Student: The target is the ChsH2 rubredoxin-like zinc ribbon domain-containing protein from unclassified Novosphingobium, and the binder is a 74-residue minibinder.
Target sequence: MSLTLQCCRICGAVQYPFRDVCRACLSDDLEMRVTRVTGTVVSEAVIHRSLDTAVLSEGPLRLGAVASPLGIRVLALLAPGAGAGMSVELSPCAKSPGAIIAHPAQQA
Starting binder sequence: HRSKREIYMEMRDRFRAIVERAEREGMSEEEIREELRQLRRDFPDYIGEEWELLLEIAEQNPGYLEEVYRVMFQ

Computed backbone of the complex, before any changes:
């Protein structure tokens, strides 16, 4: 699965979520790029419930920060089998348009 | 009357100040939530689905505030 990211045409920095300016050089010359995003879960937390979003009505839910070789850090819901220290692939969450799910990476 | 760059930098700096205050001085969870609600009201042009979800995560998980800051601004 792929995510839509922004890429700065001036300095090449990649970013998610979308911002009005580049996180690195503050230029507004940004383009969209659809790409597969992988990374490593560097931390995790548990949410017992989320009443402010309709899609997160179940609990407890696990969240993780995912550090990508693309130079970005993404907060994602952790699919079963994903956890700190593990390699993951990110995909959009169908239940919440702004949410990202981290799945264990497929191994060759 | 402010440029998009100026708005972004102000939002980033205010969020960073909340993170630093929570770490160095301590803040109750409710204090953190109130600061984040004010940030949301002050910067509505940056509130889209992804940003809204990230802010909601921070409001519900004040212990994860720094990670949300890194995701949003770094």
């Amino acid at each position: 699965m792929s995510l839509t990211l922004q890429c700065c045409r001036i300095c090449g920095a990649v970013q998610y979520p979308f911002r009005d300016v580049c996180r690195a050089c503050l230029s507004d010359d940004l383009e969209m790029r659809v790409t597969r995003v992988t990374g490593t879960v560097v931390s995790e937390a548990v949410i017992h419930r989320s009443l402010d979003t309709a899609v997160l009505s179940e609990g407890p839910l696990r969240l993780g920060a995912v550090a990508s070789p693309l130079g970005i850090r993404v907060l994602a819901l952790l699919a079963p089998g994903a956890g700190a220290g593990m390699s993951v692939e990110l995909s959009p969450c169908a239940k919440s348009p702004g949410a990202i799910i981290a799945h264990p990476a497929q191994q060759a | 009357h402010r440029s998009k760059r100026e708005i972004y930098m102000e939002m980033r700096d205010r969020f960073r100040a909340i993170v630093e205050r929570a770490e160095r001085e301590g803040m109750s969870e409710e204090e953190i939530r109130e600061e984040l609600r004010q940030l949301r009201r002050d910067f509505p042009d940056y509130i889209g689905e992804e940003w809204e979800l990230l802010l909601e995560i921070a409001e519900q998980n004040p212990g994860y505030l720094e990670e949300v800051y890194r995701v949003m601004f770094q």
Structures and outcomes alike come from a computer model that judges predicted interfaces; none of them is measured. The first step makes three changes in the binder: R to L at position 5, N to W at position 61 and M to Q at position 72. R5 packs against the target's L26 and hydrogen-bonds to its backbone, N61 only grazes V46 and I47, and M72 makes a backbone hydrogen bond to R19. What happens?

Tutor: The trio is predicted to be strongly deleterious, so the starting design remains the incumbent. The model finds no reliable pose, which leaves no new contacts to read and no way to divide the blame. One possibility is size: tryptophan is bulky for a spot that asparagine merely brushes.

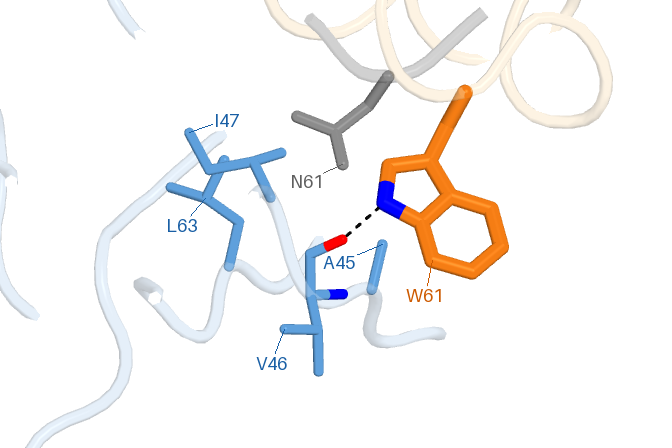
N to W at position 61, with the old side chain in gray, the new one in orange and the target's A45, V46, I47 and L63 in blue. In every panel, a dashed line is a polar contact in that particular model; the text follows the consensus of the predictions, so the two can differ.

Student: Next, E to N at position 56 and V to N at position 71. E56 hardly meets the target's D52. V71 sits on the last helix, packing on R73, V74 and L75, with a backbone hydrogen bond to R19.

Tutor: This pair is predicted to destabilize the complex, and the incumbent stays. N71 still packs on V74 and L75, and its side chain bonds to the backbone of L75, but the contacts with R19 and R73 are gone. That loss may matter. N56 merely grazes S50 and L51.

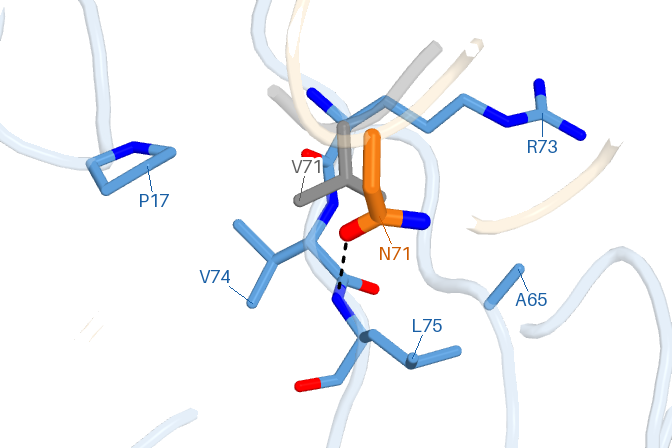
V to N at position 71, beside the target's P17, A65, R73, V74 and L75.

Student: The third step shortens two acids: E to D at position 50 and E to D at position 67. E50 packs on the target's Y16, P17 and G98; E67 packs on A65 and forms a salt bridge with R73. Does keeping the charge suffice?

Tutor: Not here: the pair is predicted to be harmful, and the incumbent is unchanged. D67 keeps the salt bridge and adds a hydrogen bond to S43, but loses A65. D50 keeps only P17, and R5 loses its hydrogen bond to L26. Aspartate's shorter side chain probably reaches less of the surface.

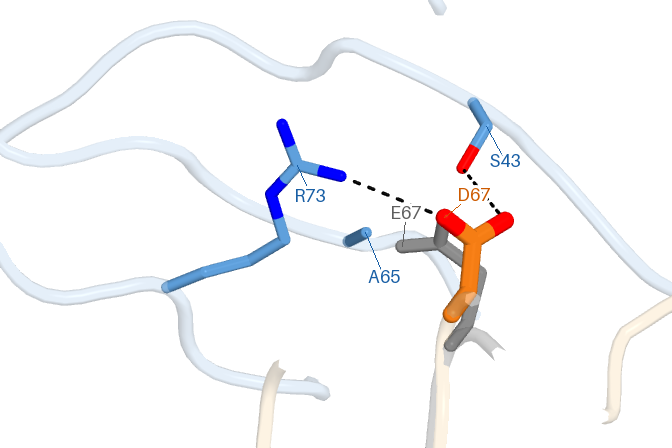
E to D at position 67, beside the target's S43, A65 and R73.

Student: Now E to V at position 49, E to V at position 50 and V to F at position 68. E49 grazes the target's P97, E50 packs on Y16, P17 and G98, and V68 grazes L75.

Tutor: Together they are predicted to be severely harmful, and the incumbent holds. No trustworthy pose emerges, so the new contacts are unknown. Valine is shorter than glutamate and may cover less at position 50, though the other two changes could be equally responsible.

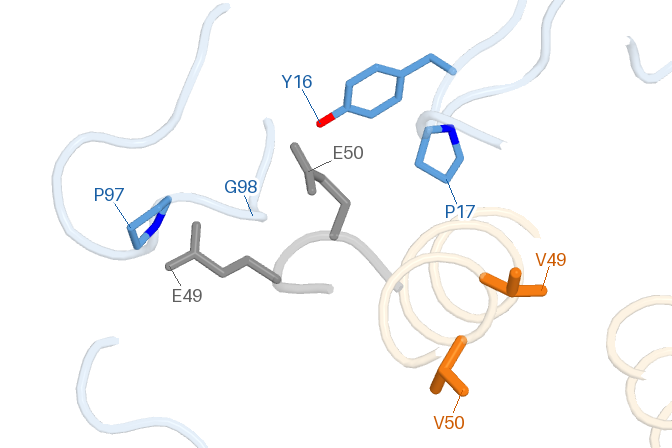
E to V at positions 49 and 50, with the variant laid onto the earlier design's pose, near the target's Y16, P17, P97 and G98.

Student: What about Y to Q at position 8 with V to Y at position 71? On the first helix, Y8 packs on the target's R19, V21 and L26. V71 has the contacts you described for the starting design.

Tutor: The complex is predicted to be greatly destabilized, so neither change is kept. Again the model offers no dependable pose. Glutamine lacks the aromatic ring that Y8 lays against V21 and L26, a plausible cost, but the larger residue at 71 may contribute too.

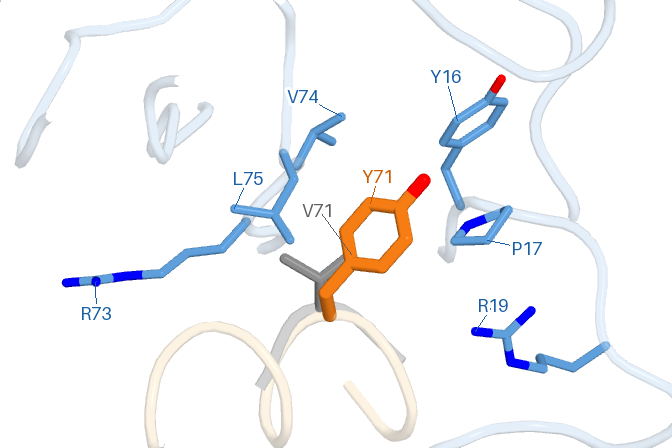
V to Y at position 71, beside the target's Y16, P17, R19, R73, V74 and L75.

Student: The sixth step combines R to Y at position 5, E to A at position 50 and Q to N at position 60. R5 holds L26 by packing and a hydrogen bond, E50 covers Y16, P17 and G98, and Q60 skims I47, R49 and S50.

Tutor: That set is predicted to be deleterious, and the incumbent stands. Y5 still packs on L26 without the hydrogen bond, N60 packs on L51, and A50 touches only P17. Alanine's small size probably explains that last loss. Elsewhere, M9 leaves L26, and Y64 loses its hydrogen bonds to S43 and the backbone of A65.

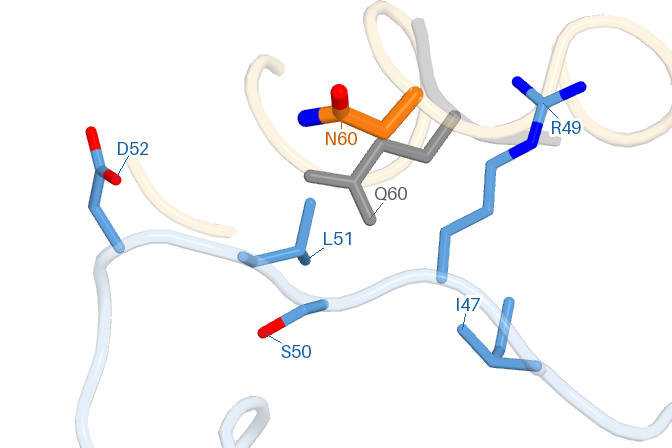
Q to N at position 60, near the target's I47, R49, S50, L51 and D52.

Student: Then come K to R at position 4, E to T at position 67 and F to Q at position 73. K4 packs on the target's D20, E67 touches A65 and salt-bridges R73, and F73 grazes R19 and R23.

Tutor: These are predicted to be strongly harmful as a group; the incumbent stays. There is no reliable pose to inspect. K4R preserves the positive charge, whereas threonine cannot replace E67's salt bridge, so that loss is one likely contributor.

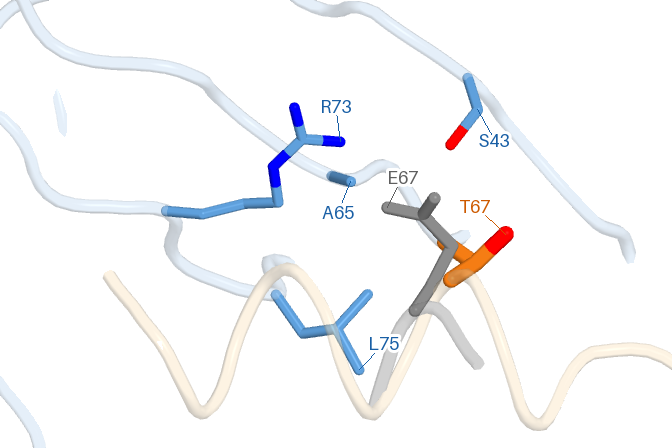
E to T at position 67, with the variant laid onto the earlier design's pose, beside the target's S43, A65, R73 and L75.

Student: Now two leucines: Y to L at position 64 and M to L at position 72. Y64 packs on the target's E44, A45 and L75, and hydrogen-bonds to S43 and the backbones of S43 and A65. M72 makes a backbone hydrogen bond to R19.

Tutor: This pair is predicted to be beneficial, despite the lost hydrogen bonds, and becomes the incumbent. L64 packs only on A45; L72 keeps the backbone bond and adds packing on P17. Leucine's nonpolar side chain may suit those neighbors. E29 also gains a salt bridge with R49, though nothing shows which change matters more.

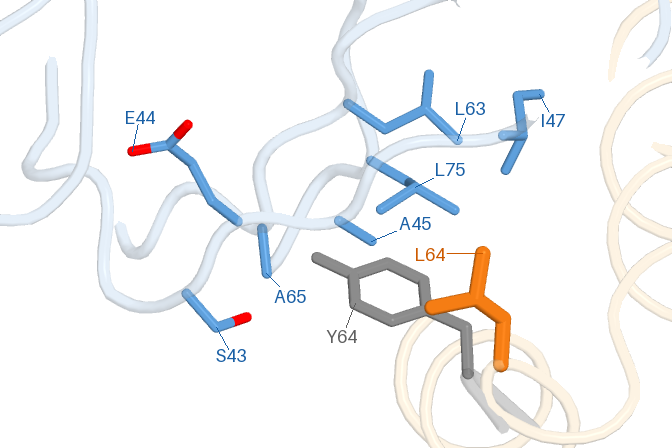
Y to L at position 64, near the target's S43, E44, A45, I47, L63, A65 and L75.

Student: On that new incumbent, Q to A at position 60 joins V to N at position 71. Q60 now packs on the target's R49, and V71 on R73.

Tutor: They are predicted to be harmful, so the leucine pair remains the incumbent without them. N71 has a backbone hydrogen bond to R19, a side-chain bond to the backbone of R73, and packing on L75. A60 barely brushes H48, probably because alanine is so small. E29's salt bridge with R49 also disappears.

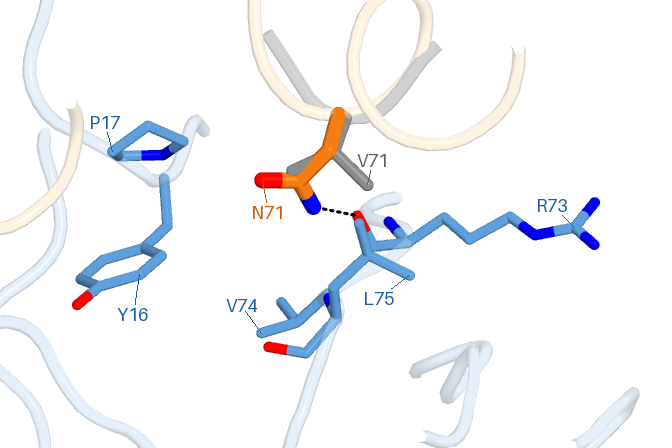
V to N at position 71, beside the target's Y16, P17, R73, V74 and L75.

Student: Next are E to N at position 56, E to R at position 66 and V to N at position 71. E56 packs on L51 and D52 and bonds to D52's backbone, despite the like charge nearby. E66 has no steady target contact, and V71 packs on R73.

Tutor: The combination is predicted to destabilize the complex, and the incumbent is kept. N56 only grazes D52, and its lost packing on L51 may be part of the cost. R66 still touches nothing steadily. N71 packs on L75 and has the backbone bond to R19.

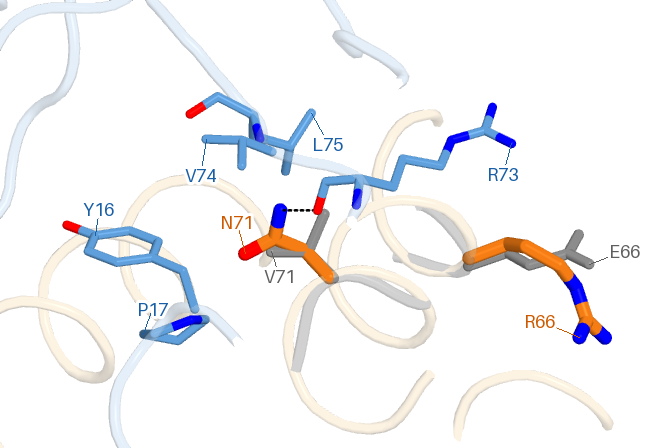
V to N at position 71 and E to R at position 66, near the target's Y16, P17, R73, V74 and L75.

Student: What if L becomes W at position 53, E becomes N at position 56 and I becomes V at position 57? L53 packs on the target's L51, A54 and A99; E56 is as before; I57 packs on L51, L63 and L75.

Tutor: Overall, the trio is predicted to be neutral, so the incumbent is retained. W53 packs on L63, L77, G98 and A99 and hydrogen-bonds to S96. N56 keeps L51, while V57 keeps only L63. The large aromatic ring's gains may offset the smaller valine's losses.

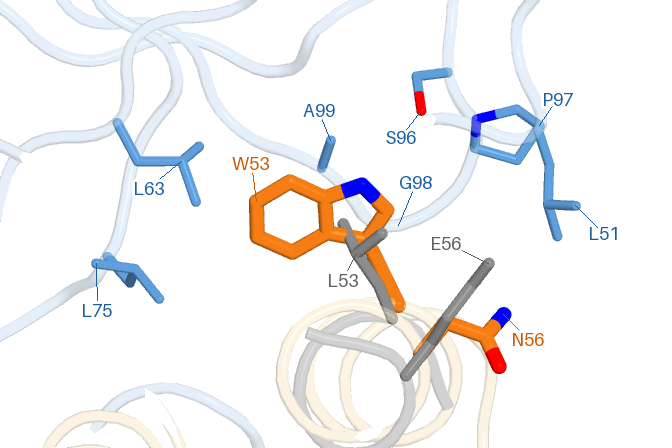
L to W at position 53 and E to N at position 56, beside the target's L51, L63, L75, S96, P97, G98 and A99.

Student: Try I to V at position 57, N to K at position 61 and V to N at position 71. I57 still covers L51, L63 and L75, N61 packs on I47, and V71 on R73.

Tutor: Those changes are predicted to be highly deleterious; none is carried forward. V57 keeps L63 alone. K61 still packs on I47 and bonds to V46's backbone, while N71 bonds to the backbone of R73, packs on V74 and has the backbone bond to R19. E29's salt bridge with R49 is lost, but the contacts don't account for so large a drop.

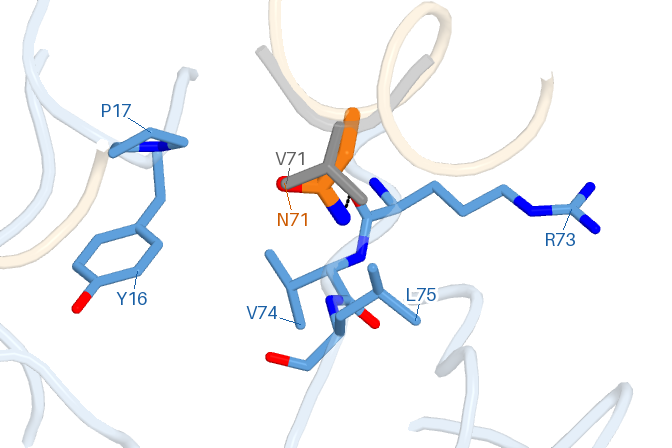
V to N at position 71, near the target's Y16, P17, R73, V74 and L75.

Student: Position 61 returns in the next step: N to K there, with A to S at position 17. N61 packs on the target's I47, and A17 has no steady contact.

Tutor: It is predicted to be harmful, and the incumbent survives. K61 again keeps I47 and gains a bond to V46's backbone; S17 touches nothing steadily. M9 loses L26, while V71 gains V74. These contacts offer no clear reason for the decline.

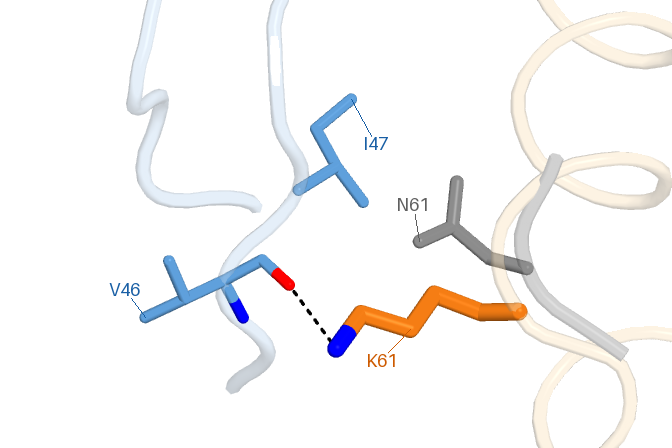
N to K at position 61, beside the target's V46 and I47.

Student: Now M to L at position 9, L to W at position 53 and V to N at position 71. M9 packs on L26, L53 on L51, A54 and A99, and V71 on R73.

Tutor: This trio is predicted to stabilize the complex, and all three changes enter the incumbent. L9 keeps L26. W53 packs on L75, A76, L77, G98 and A99, a broad reach that suits a large aromatic ring and may help. N71 bonds to the backbones of Y16 and L75, packs on V74 and has the backbone bond to R19. No single change can claim the gain.

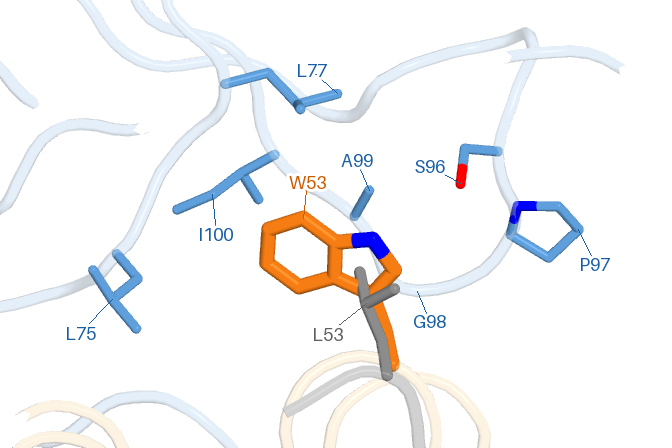
L to W at position 53, near the target's L75, L77, S96, P97, G98, A99 and I100.

Student: Building on that, we have E to I at position 49, N to D at position 71 and F to L at position 73. E49 packs on P97, N71 has the contacts just listed, and F73 grazes R19.

Tutor: The set is predicted to be very harmful, so the incumbent keeps its residues. The binder sits in a different pose: I49 and D71 have no steady target contact, and L73 packs on V55. Aspartate's negative charge may suit the old site less well than neutral asparagine, but the shift can't be pinned on one change.

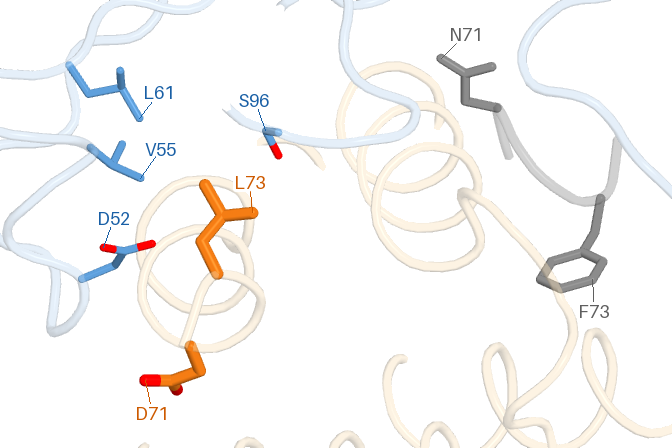
N to D at position 71 and F to L at position 73, with the old binder laid onto the new pose, near the target's D52, V55, L61 and S96.

Student: Then Y to Q at position 46, E to P at position 49 and E to N at position 56. Y46 packs on D20 and bonds to its backbone, E49 packs on P97, and E56 packs on L51.

Tutor: They are predicted to be helpful together, and all three are carried forward. Q46 hydrogen-bonds to D20, as its polar side chain allows. P49 only grazes P97 and G98, and N56 keeps L51. The contacts don't clearly explain the improvement.

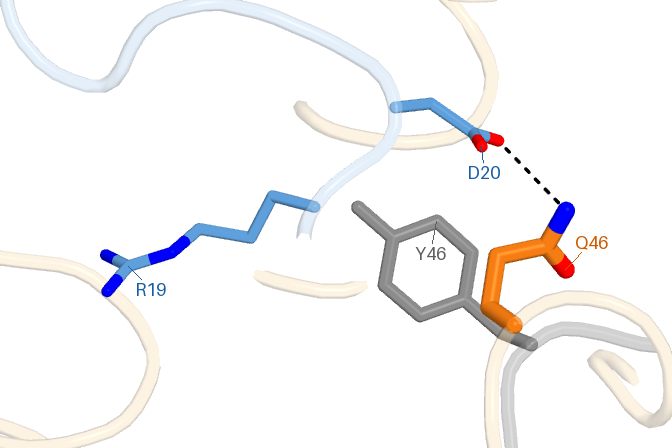
Y to Q at position 46, beside the target's R19 and D20.

Student: Next, I to V at position 57 with E to R at position 66. I57 now packs on L63 alone, and E66 has no steady target contact.

Tutor: This pair is predicted to be beneficial and joins the incumbent. V57 packs on I47 as well as L63, a nonpolar match that may help. R66 still has no steady contact. Nearby, Q60 gains I47, and N61 trades its packing there for a bond to V46's backbone.

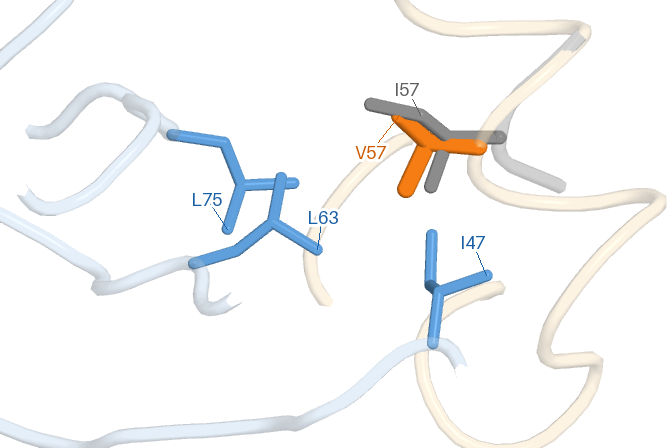
I to V at position 57, near the target's I47, L63 and L75.

Student: And K to Y at position 4 with E to L at position 50? K4 packs on D20, and E50 on P17 and G98.

Tutor: That is predicted to be strongly deleterious, so the incumbent stays as it was. Y4 and L50 touch the same residues as their predecessors, while W53 loses A76 and E67 loses L75. Losing lysine's positive charge beside acidic D20 may hurt, but the contacts leave much unexplained.

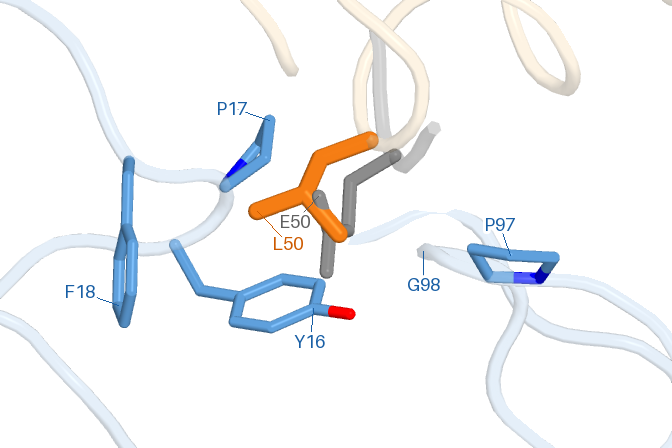
E to L at position 50, beside the target's Y16, P17, F18, P97 and G98.

Student: Which design is the overall best?

Tutor: It is the incumbent from the step with V57 and R66, predicted to be far better than the start.
Final binder sequence: HRSKREIYLEMRDRFRAIVERAEREGMSEEEIREELRQLRRDFPDQIGPEWEWLLNVAEQNPGLLREVYRNLFQ

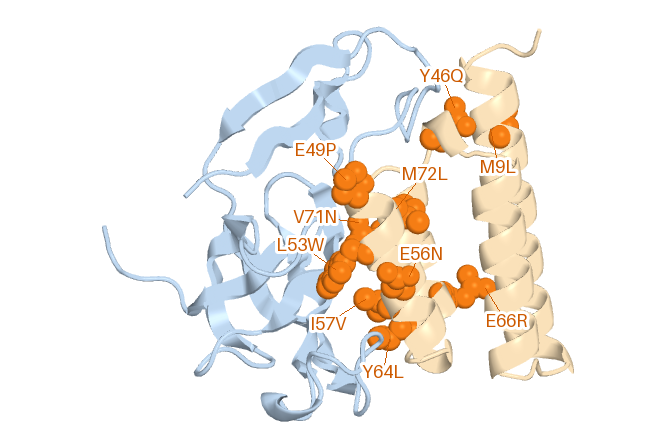
The whole final complex, with the target in pale blue, the binder in pale orange and the side chains that differ from the start as orange spheres.

Student: So what does this target want from a binder?

Tutor: The predictions favor a nonpolar core with charged and polar contacts around it. W53, L54 and V57 cover the target's L63, L75 and neighboring surface, with W51 on P17. A broad aromatic at 53 appears in one neutral and one beneficial set, so it is promising but not proven alone. L64 and L72 arrived together and suit A45 and P17.

On the first helix, keep Y8's ring and a nonpolar residue at 9 near V21 and L26. R5 also packs on L26, and K4 puts a positive charge by D20; every set replacing either fared worse. At the other end, E67 pairs with R73, and both replacements tried there came in losing sets.

Keep glutamate at 50: aspartate, alanine, valine and leucine all appeared in harmful combinations. Avoid lysine or tryptophan at 61, where asparagine is favored. Position 71 depends on its surroundings: asparagine failed in several sets before succeeding beside L9 and W53, while tyrosine and aspartate appeared only in strongly harmful ones. Because most changes came in groups, these are leanings, not proofs.